# Designing a minibinder for an Amycolatopsis RapZ-domain protein

The target is a RapZ C-terminal domain-containing protein from Amycolatopsis.

Target sequence: MSPRLEVVSFGYGHEDTPAADITIDVRQRFRDPHTSPALRALTGKHPDVYVKVAAYPGVRDLIAHTYRAALTLASLGPAPVTVAFGCVGGRHRSVVLADLLYRRALGTRLPGGVILQTSIRHCHIDLPVLARQGEPSPDDSGITTVAGEEC

Starting binder: QNKIYAKVLGFNFTLKQLIIILDFIAKKSEDPKETEELIELLKKLRKKNRKKLTEEEEKEIAKRFKKAFKKGAEKKGIDFDDEEENQ

Predicted starting complex, target first:
Amino acid sequence: MSPRLEVVSFGYGHEDTPAADITIDVRQRFRDPHTSPALRALTGKHPDVYVKVAAYPGVRDLIAHTYRAALTLASLGPAPVTVAFGCVGGRHRSVVLADLLYRRALGTRLPGGVILQTSIRHCHIDLPVLARQGEPSPDDSGITTVAGEEC
Amino acid sequence: QNKIYAKVLGFNFTLKQLIIILDFIAKKSEDPKETEELIELLKKLRKKNRKKLTEEEEKEIAKRFKKAFKKGAEKKGIDFDDEEENQ
Repeated sequence: MSPRLEVVSFGYGHEDTPAADITIDVRQRFRDPHTSPALRALTGKHPDVYVKVAAYPGVRDLIAHTYRAALTLASLGPAPVTVAFGCVGGRHRSVVLADLLYRRALGTRLPGGVILQTSIRHCHIDLPVLARQGEPSPDDSGITTVAGEEC
Repeated sequence: QNKIYAKVLGFNFTLKQLIIILDFIAKKSEDPKETEELIELLKKLRKKNRKKLTEEEEKEIAKRFKKAFKKGAEKKGIDFDDEEENQ
């Protein structure tokens, strides 16, 4: 069977914290994009939030190191590897970080030419009461999500 | 649709995803012309019946995207570290 990486975002302020092989707690890291009322209404799927988190010093290093750790775990056994990112609300930082790892992992070839299968889900991203976040064009979900499931 | 990917800043985005990011950056830019030109290039490449970029196309796109992204981040007061792309 092909190796699998599952990338998850969640909020520590909610009850359903996912089980994971690697959990990255960023509650005390990176500036929170919630500092203004306008940013609080957005999620990590909005480009304004996405760019701010992705450009923040240390984020790209964090993703690179997390990716290598996940690949190592995938090489040490057949079970899927789950990586979870957590911030307080699970709507901004953790969503962007999970998406960045997902996009870092896309197309990864393992020894023997096997393609790493990757998936993403956002457990606490405020399900769209008005506009269902899971209904973008299947091929053109943009920077929000490519194949994620809600928790 | 065929998804055409480019690796930029170490991350694999579709050309559509790059356009969304760049549109946002251009809207916030004092001088968006280079970013808008990249957007138009990506739109043209996305319309072609092909599955992937050449190495030269991908390198050019990655270089121009990094420049636009760095400028956008610095406009927001974020100190963008571009010493290495593949950390």

All structures and binding effects described here come from computation, not from measurement.

## Around target Asp48 and Arg103

Problem 1. In the starting binder, Gln17 hydrogen-bonds to target Arg103, and Lys76 forms a salt bridge with target Asp48. What does Gln17Glu/Lys76Met do?

Solution. Predicted affinity decreases sharply, and no reliable binding pose emerges. Losing the salt bridge may contribute, but the two effects cannot be separated.

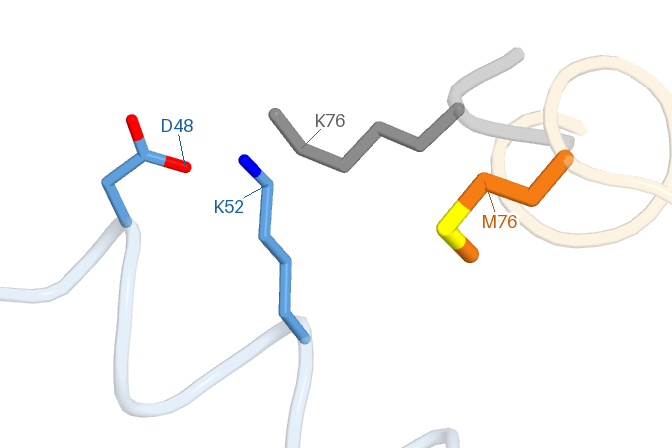
Lys76Met overlaid on the earlier pose near target Asp48 and Lys52, with the old side chain gray, the new one orange and target residues blue. Only one of the repeated predictions is pictured each time, with dashes for its possible hydrogen bonds; the discussion ignores those that don't recur across predictions.

Problem 2. Binder Lys3 lies in a loop with no lasting target contact. How does Lys3Leu/Gln17Glu/Lys76Met compare with the start?

Solution. It scores far below the start, again without a dependable pose. Leucine at position 3 does not rescue the other two substitutions.

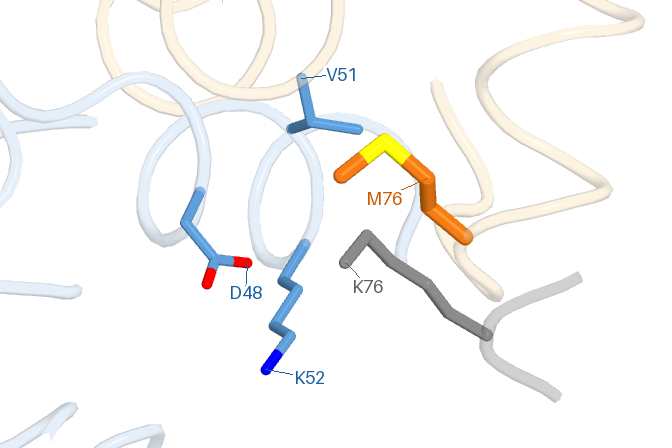
Lys76Met overlaid on the earlier pose, with target Asp48, Val51 and Lys52.

Problem 3. Binder Asn12, in the second strand, hydrogen-bonds to the backbone of target Arg103 and Leu106. What follows from Lys3Leu/Asn12Asp/Lys76Arg?

Solution. The set is predicted to destabilize the complex greatly, leaving the binder's placement uncertain. Arginine preserves the charge at position 76, so suspicion falls on Asp12, though it is not tested alone.

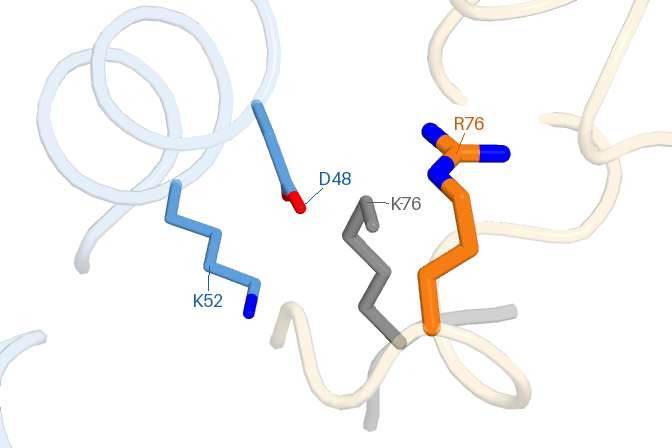
Lys76Arg overlaid on the earlier pose, with target Asp48 and Lys52.

Problem 4. Binder Gln17 reaches target Arg103 from the first helix, while binder Ser29 and Arg46 make no steady contact. How does Gln17Glu/Ser29Asp/Arg46Gln fare?

Solution. Predicted affinity increases, and this becomes the running best. Glu17 forms a salt bridge with target Arg103, and the pose shifts, bringing binder Phe80 against target Ala55 and binder Glu84 against target Gly58. The charge pair plausibly helps, but Glu17 also appears in the first two trials, so the accompanying substitutions matter.

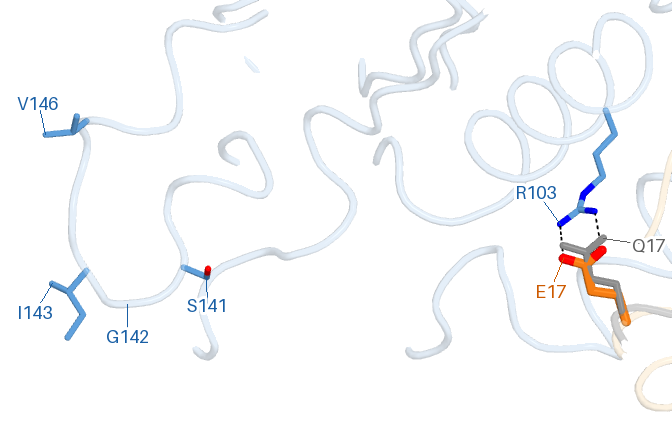
Gln17Glu with target Arg103, Ser141, Gly142, Ile143 and Val146.

## The second strand and the neighboring helices

Problem 5. Binder Asn12 bonds to the target backbone, and binder Glu17 pairs with target Arg103. What happens with Asn12Tyr/Glu17Asp?

Solution. Predicted affinity is essentially unchanged, and the running best stays. Asp17 keeps the salt bridge. Tyr12 keeps the backbone pairing with target Arg103 and rests against target Leu106, suggesting that asparagine's side-chain bonds are replaceable.

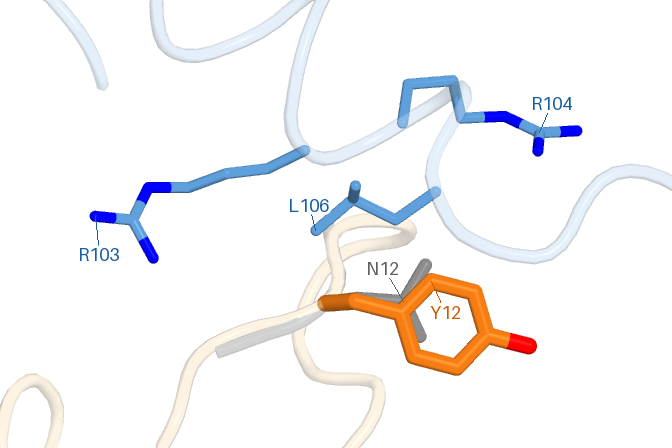
Asn12Tyr with target Arg103, Arg104 and Leu106.

Problem 6. Binder Phe11 sits among target Arg60, Ile63, Leu100 and Arg104. Binder Lys76 pairs with target Asp48 and touches Val51 and Lys52. What does Phe11Trp/Lys76Met do?

Solution. The pair is predicted to stabilize the complex and is carried forward into the running best. Trp11 trades target Ile63 for Ala54, Met76 lies against target Asp48, Val51 and Lys52, and binder Phe24 gains target Val51. The larger ring may fill its site better, while methionine offers nonpolar packing in place of a salt bridge. Neither earns sole credit, and the first two trials show that Met76 does not suit every background.

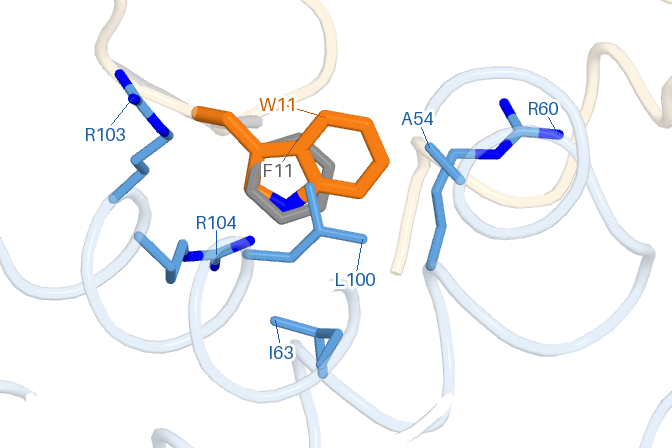
Phe11Trp with target Ala54, Arg60, Ile63, Leu100, Arg103 and Arg104.

Problem 7. Binder Phe24 covers target Pro47, Asp48 and Val51, sharing the last two with binder Met76. Binder Glu85 grazes target Arg60. How does Phe24Leu/Met76Gln/Glu85Asp compare?

Solution. It scores far below the running best. The pose shifts, and none of the new residues holds a target contact. A smaller side chain at 24 and a polar one at 76 probably leave the patch around target Val51 poorly covered.

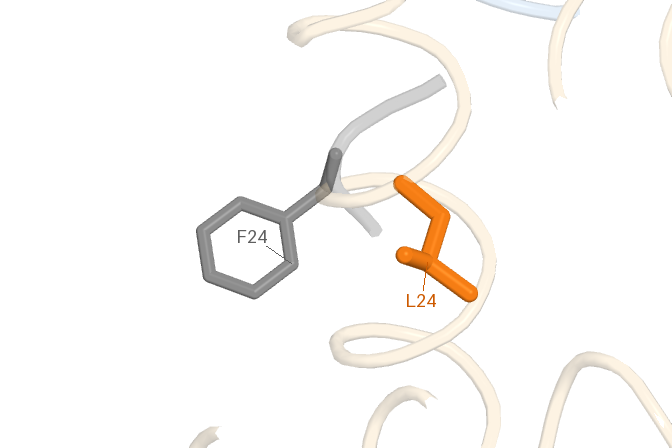
Phe24Leu, with the old binder overlaid on the new pose and no target residue near enough to draw.

Problem 8. Binder Asn12 bonds to the backbone of target Arg103 and Leu106, and binder Asp79 brushes target Pro57. What is the effect of Asn12Asp/Asp79Asn?

Solution. Predicted affinity decreases steeply, with no trustworthy pose. Both variants containing Asp12 behave this way. A likely reason is that aspartate cannot donate hydrogen bonds and places a negative charge near the target's backbone carbonyls, which neutral tyrosine avoids.

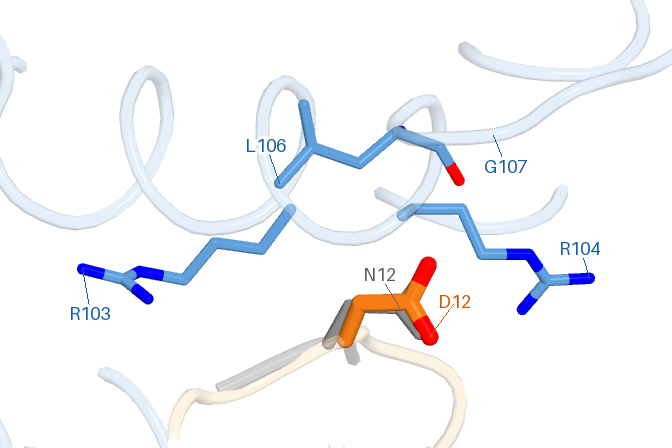
Asn12Asp overlaid on the earlier pose, with target Arg103, Arg104, Leu106 and Gly107.

Problem 9. Binder Leu9 and Asp79 lightly touch target Arg60 and Pro57, respectively, while binder Phe24 spans target Pro47, Asp48 and Val51. What does Leu9Met/Phe24Ile/Asp79Tyr bring?

Solution. It is predicted to destabilize the complex strongly. Met9 settles against target Arg60, but Ile24 reaches only target Pro47, and binder Met76 loses target Asp48. As with leucine, an aliphatic side chain seems unable to replace the broad ring at 24.

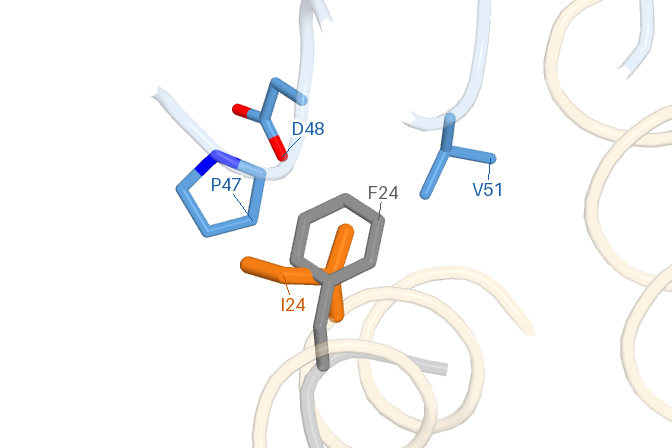
Phe24Ile with target Pro47, Asp48 and Val51.

## Around target Ala55 and Arg60

Problem 10. Binder Phe80 lies against target Ala55 and Arg60, and binder Asn12 pairs with the target backbone. How does Asn12Tyr/Phe80Leu fare?

Solution. The variant scores far below the running best. In a shifted pose, Leu80 keeps only target Ala55, and binder Asp81 and Glu84 lose hydrogen bonds to target Arg60 and Gly58, respectively. Since Tyr12 is tolerated in trial 5, the missing ring at 80 is the likelier cause.

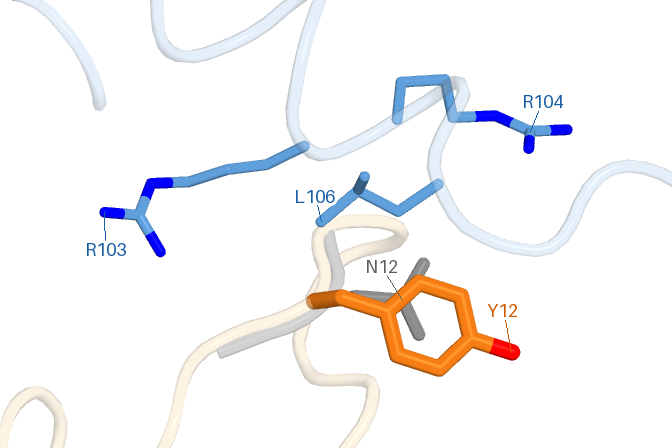
Asn12Tyr beside target Arg103, Arg104 and Leu106.

Problem 11. Binder Leu9 and Glu85 skim target Arg60, and binder Gly10 skims target Arg103 and Arg104. What comes of Leu9Asp/Gly10Gln/Glu85Gln?

Solution. Predicted affinity decreases greatly. Asp9 gains a salt bridge to target Arg60 and Gln10 bonds to its backbone, yet binder Trp11 loses target Ala54 and binder Glu84 loses target Gly58. The loop may need glycine's flexibility or small size, so the new contacts could come at the expense of existing ones.

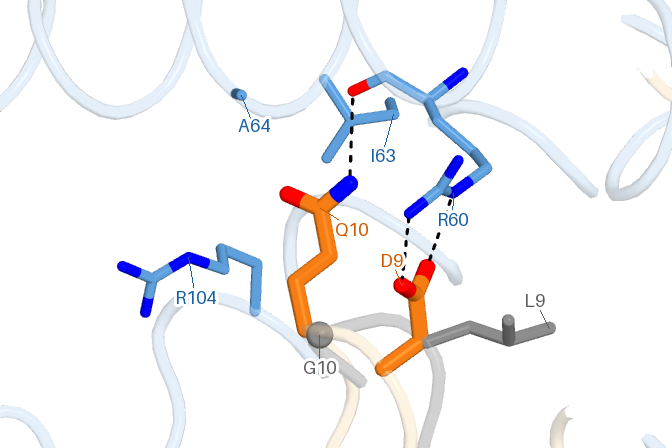
Gly10Gln and Leu9Asp with target Arg60, Ile63, Ala64 and Arg104.

Problem 12. Binder Glu84 hydrogen-bonds to the target backbone from Gly58 to Asp61 and forms a salt bridge with Arg60. Binder Ala73 grazes target Ala55, and binder Met76 covers target Asp48, Val51 and Lys52. What does Ala73Leu/Met76Ala/Glu84Arg do?

Solution. A large decrease in affinity is predicted. Leu73 meets target Ala55, but Ala76 makes no lasting contact and Arg84 holds only target Arg60. Glutamate probably suits the exposed backbone amides where this target helix begins, a role arginine cannot fill. Lost packing at 76 may add to the cost.

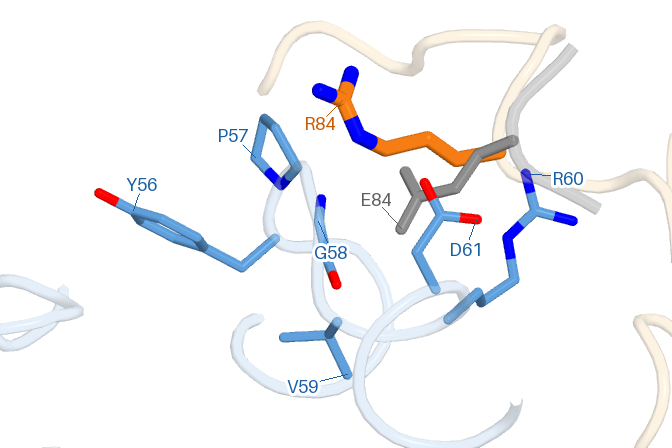
Glu84Arg with target residues Tyr56 through Asp61.

Problem 13. Binder Glu17 pairs with target Arg103, while binder Glu85 just reaches target Arg60. How does Glu17Lys/Glu85Gln compare?

Solution. It scores below the running best. Lys17 lies against target Tyr50 and Arg103, so like charges replace a salt bridge, which is probably unfavorable. Gln85 contacts target Arg60, but binder Glu84 loses bonds to the target backbone.

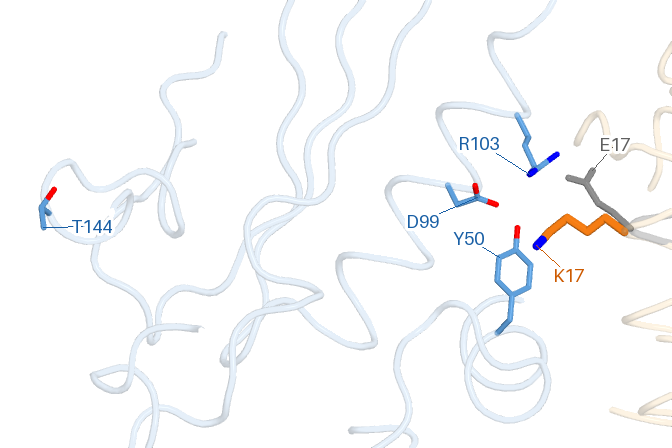
Glu17Lys with target Tyr50, Asp99, Arg103 and Thr144.

## The third helix and the binder's tail

Problem 14. Binder Phe69, in the third helix, rests on target Val51, Ala54 and Ala55, and binder Glu85 brushes target Arg60. What follows from Phe69Leu/Glu85Phe?

Solution. The pair is predicted to destabilize the complex severely. Leu69 loses target Ala54, while Phe85 leans on target Arg60 and the binder's first helix gains some packing. Leucine may cover this nonpolar surface less fully, but the contacts hardly explain so large a drop.

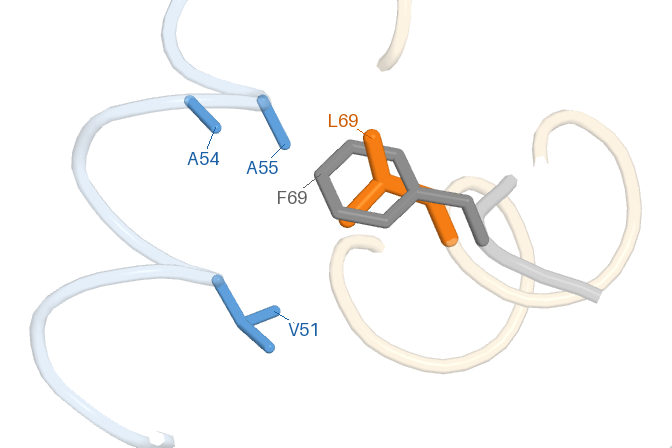
Phe69Leu with target Val51, Ala54 and Ala55.

Problem 15. Binder Phe80 touches target Ala55 and Arg60, and binder Glu84 holds the target stretch from Gly58 to Asp61. What happens with Phe80Ile/Glu84Asp?

Solution. Predicted affinity decreases. Ile80 loses target Arg60 and Asp84 has no steady partner, although new contacts form elsewhere with target Leu42. Aspartate keeps the charge but may be too short to reach the backbone.

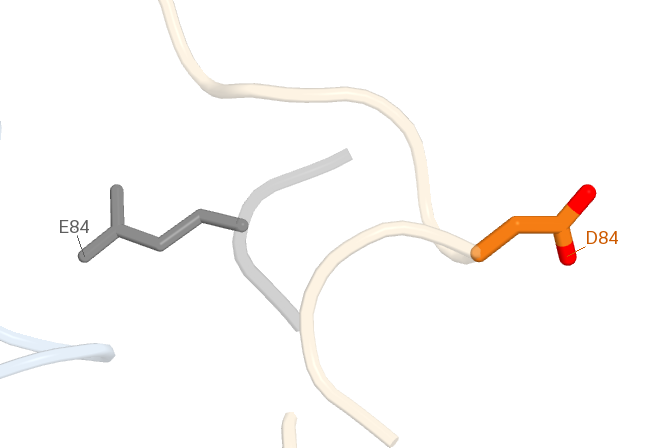
Glu84Asp, with the old binder overlaid on the new pose and no target residue within drawing range.

Problem 16. Binder Leu9 grazes target Arg60, binder Phe13 contacts target Tyr50 and Arg103, and binder Glu84 bonds to the target backbone. How does Leu9Tyr/Phe13Tyr/Glu84Gln fare?

Solution. This variant scores below the running best. Tyr9 rests on target Arg60 and Tyr13 adds a hydrogen bond to target Tyr50, but Gln84 disengages. Glutamine matches glutamate's length, so charge appears to matter as well as reach.

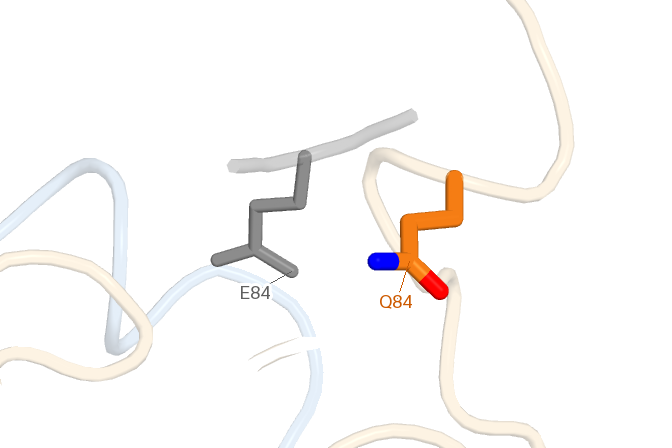
Glu84Gln, with the old binder placed on the new pose and no target residue close enough to show.

Problem 17. Binder Ala73 only skims target Ala55, whereas binder Glu84 engages target Gly58 through Asp61. What does Ala73Gly/Glu84His do?

Solution. It is predicted to destabilize the complex. Gly73 still skims target Ala55, and His84 makes only a glancing contact with target Asp61. The lost glutamate bonds are a likely cause, though glycine may also loosen the binder's helix.

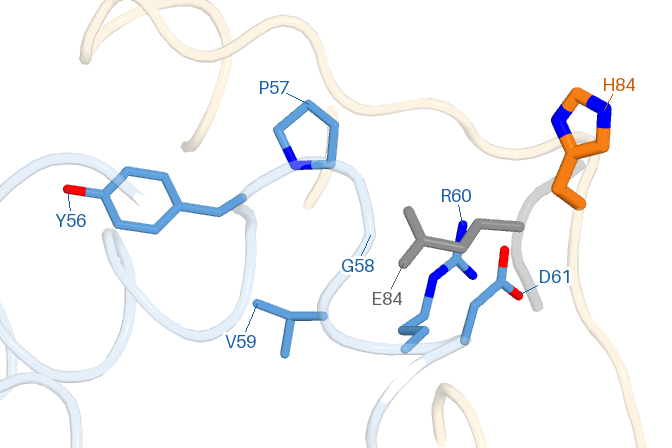
Glu84His with target residues Tyr56 through Asp61.

Problem 18. The backbone of binder Asp81 hydrogen-bonds to target Arg60. Binder Tyr5 and Glu85 lightly touch target Leu106 and Arg60, respectively. What is the effect of Tyr5Met/Asp81Tyr/Glu85Asp?

Solution. Predicted affinity decreases. Met5 still brushes target Leu106, but Tyr81 merely grazes target Arg60 and Asp85 loses contact. Binder Glu84 also loses its bonds to target Gly58 and Val59, suggesting that its neighbors help position it.

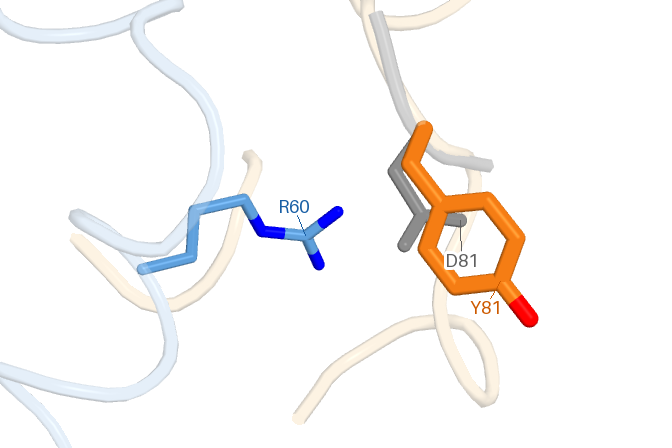
Asp81Tyr with target Arg60.

## The interface as a whole

The best design comes from trial 6. It carries Phe11Trp/Gln17Glu/Ser29Asp/Arg46Gln/Lys76Met, scores far above the start and has a confidently predicted interface.

Final binder: QNKIYAKVLGWNFTLKELIIILDFIAKKDEDPKETEELIELLKKLQKKNRKKLTEEEEKEIAKRFKKAFKKGAEKMGIDFDDEEENQ

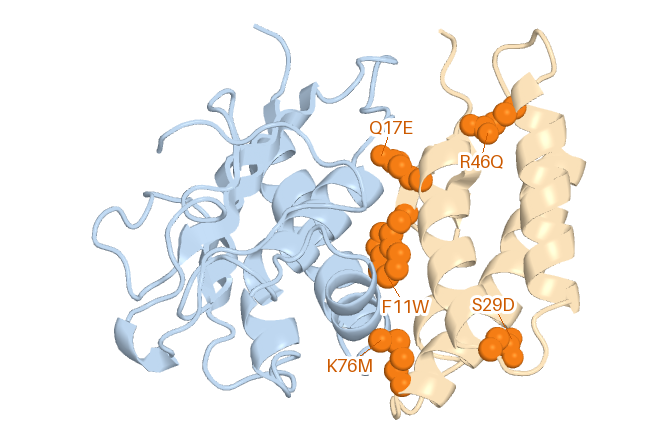
The final complex, with the target pale blue, the binder pale orange and side chains that differ from the start as orange spheres.

The predictions favor a binder that covers the target surface from Pro47 to Arg60 with aromatic rings at positions 11, 24, 69 and 80, with methionine at 76 fitting alongside tryptophan at 11. At target Arg103, they favor backbone pairing through a neutral residue at binder position 12, a ring at 13 and an acidic side chain at 17. In the binder's tail, glutamate at 84 appears to supply both the reach and the charge for target Gly58 through Asp61.

Because the substitutions come in groups, these preferences are inferences. The predictions argue against aspartate at 12, lysine at 17, smaller aliphatic residues in place of the rings at 24, 69 and 80, and substitutions that replace or dislodge Glu84, even when they add contacts elsewhere.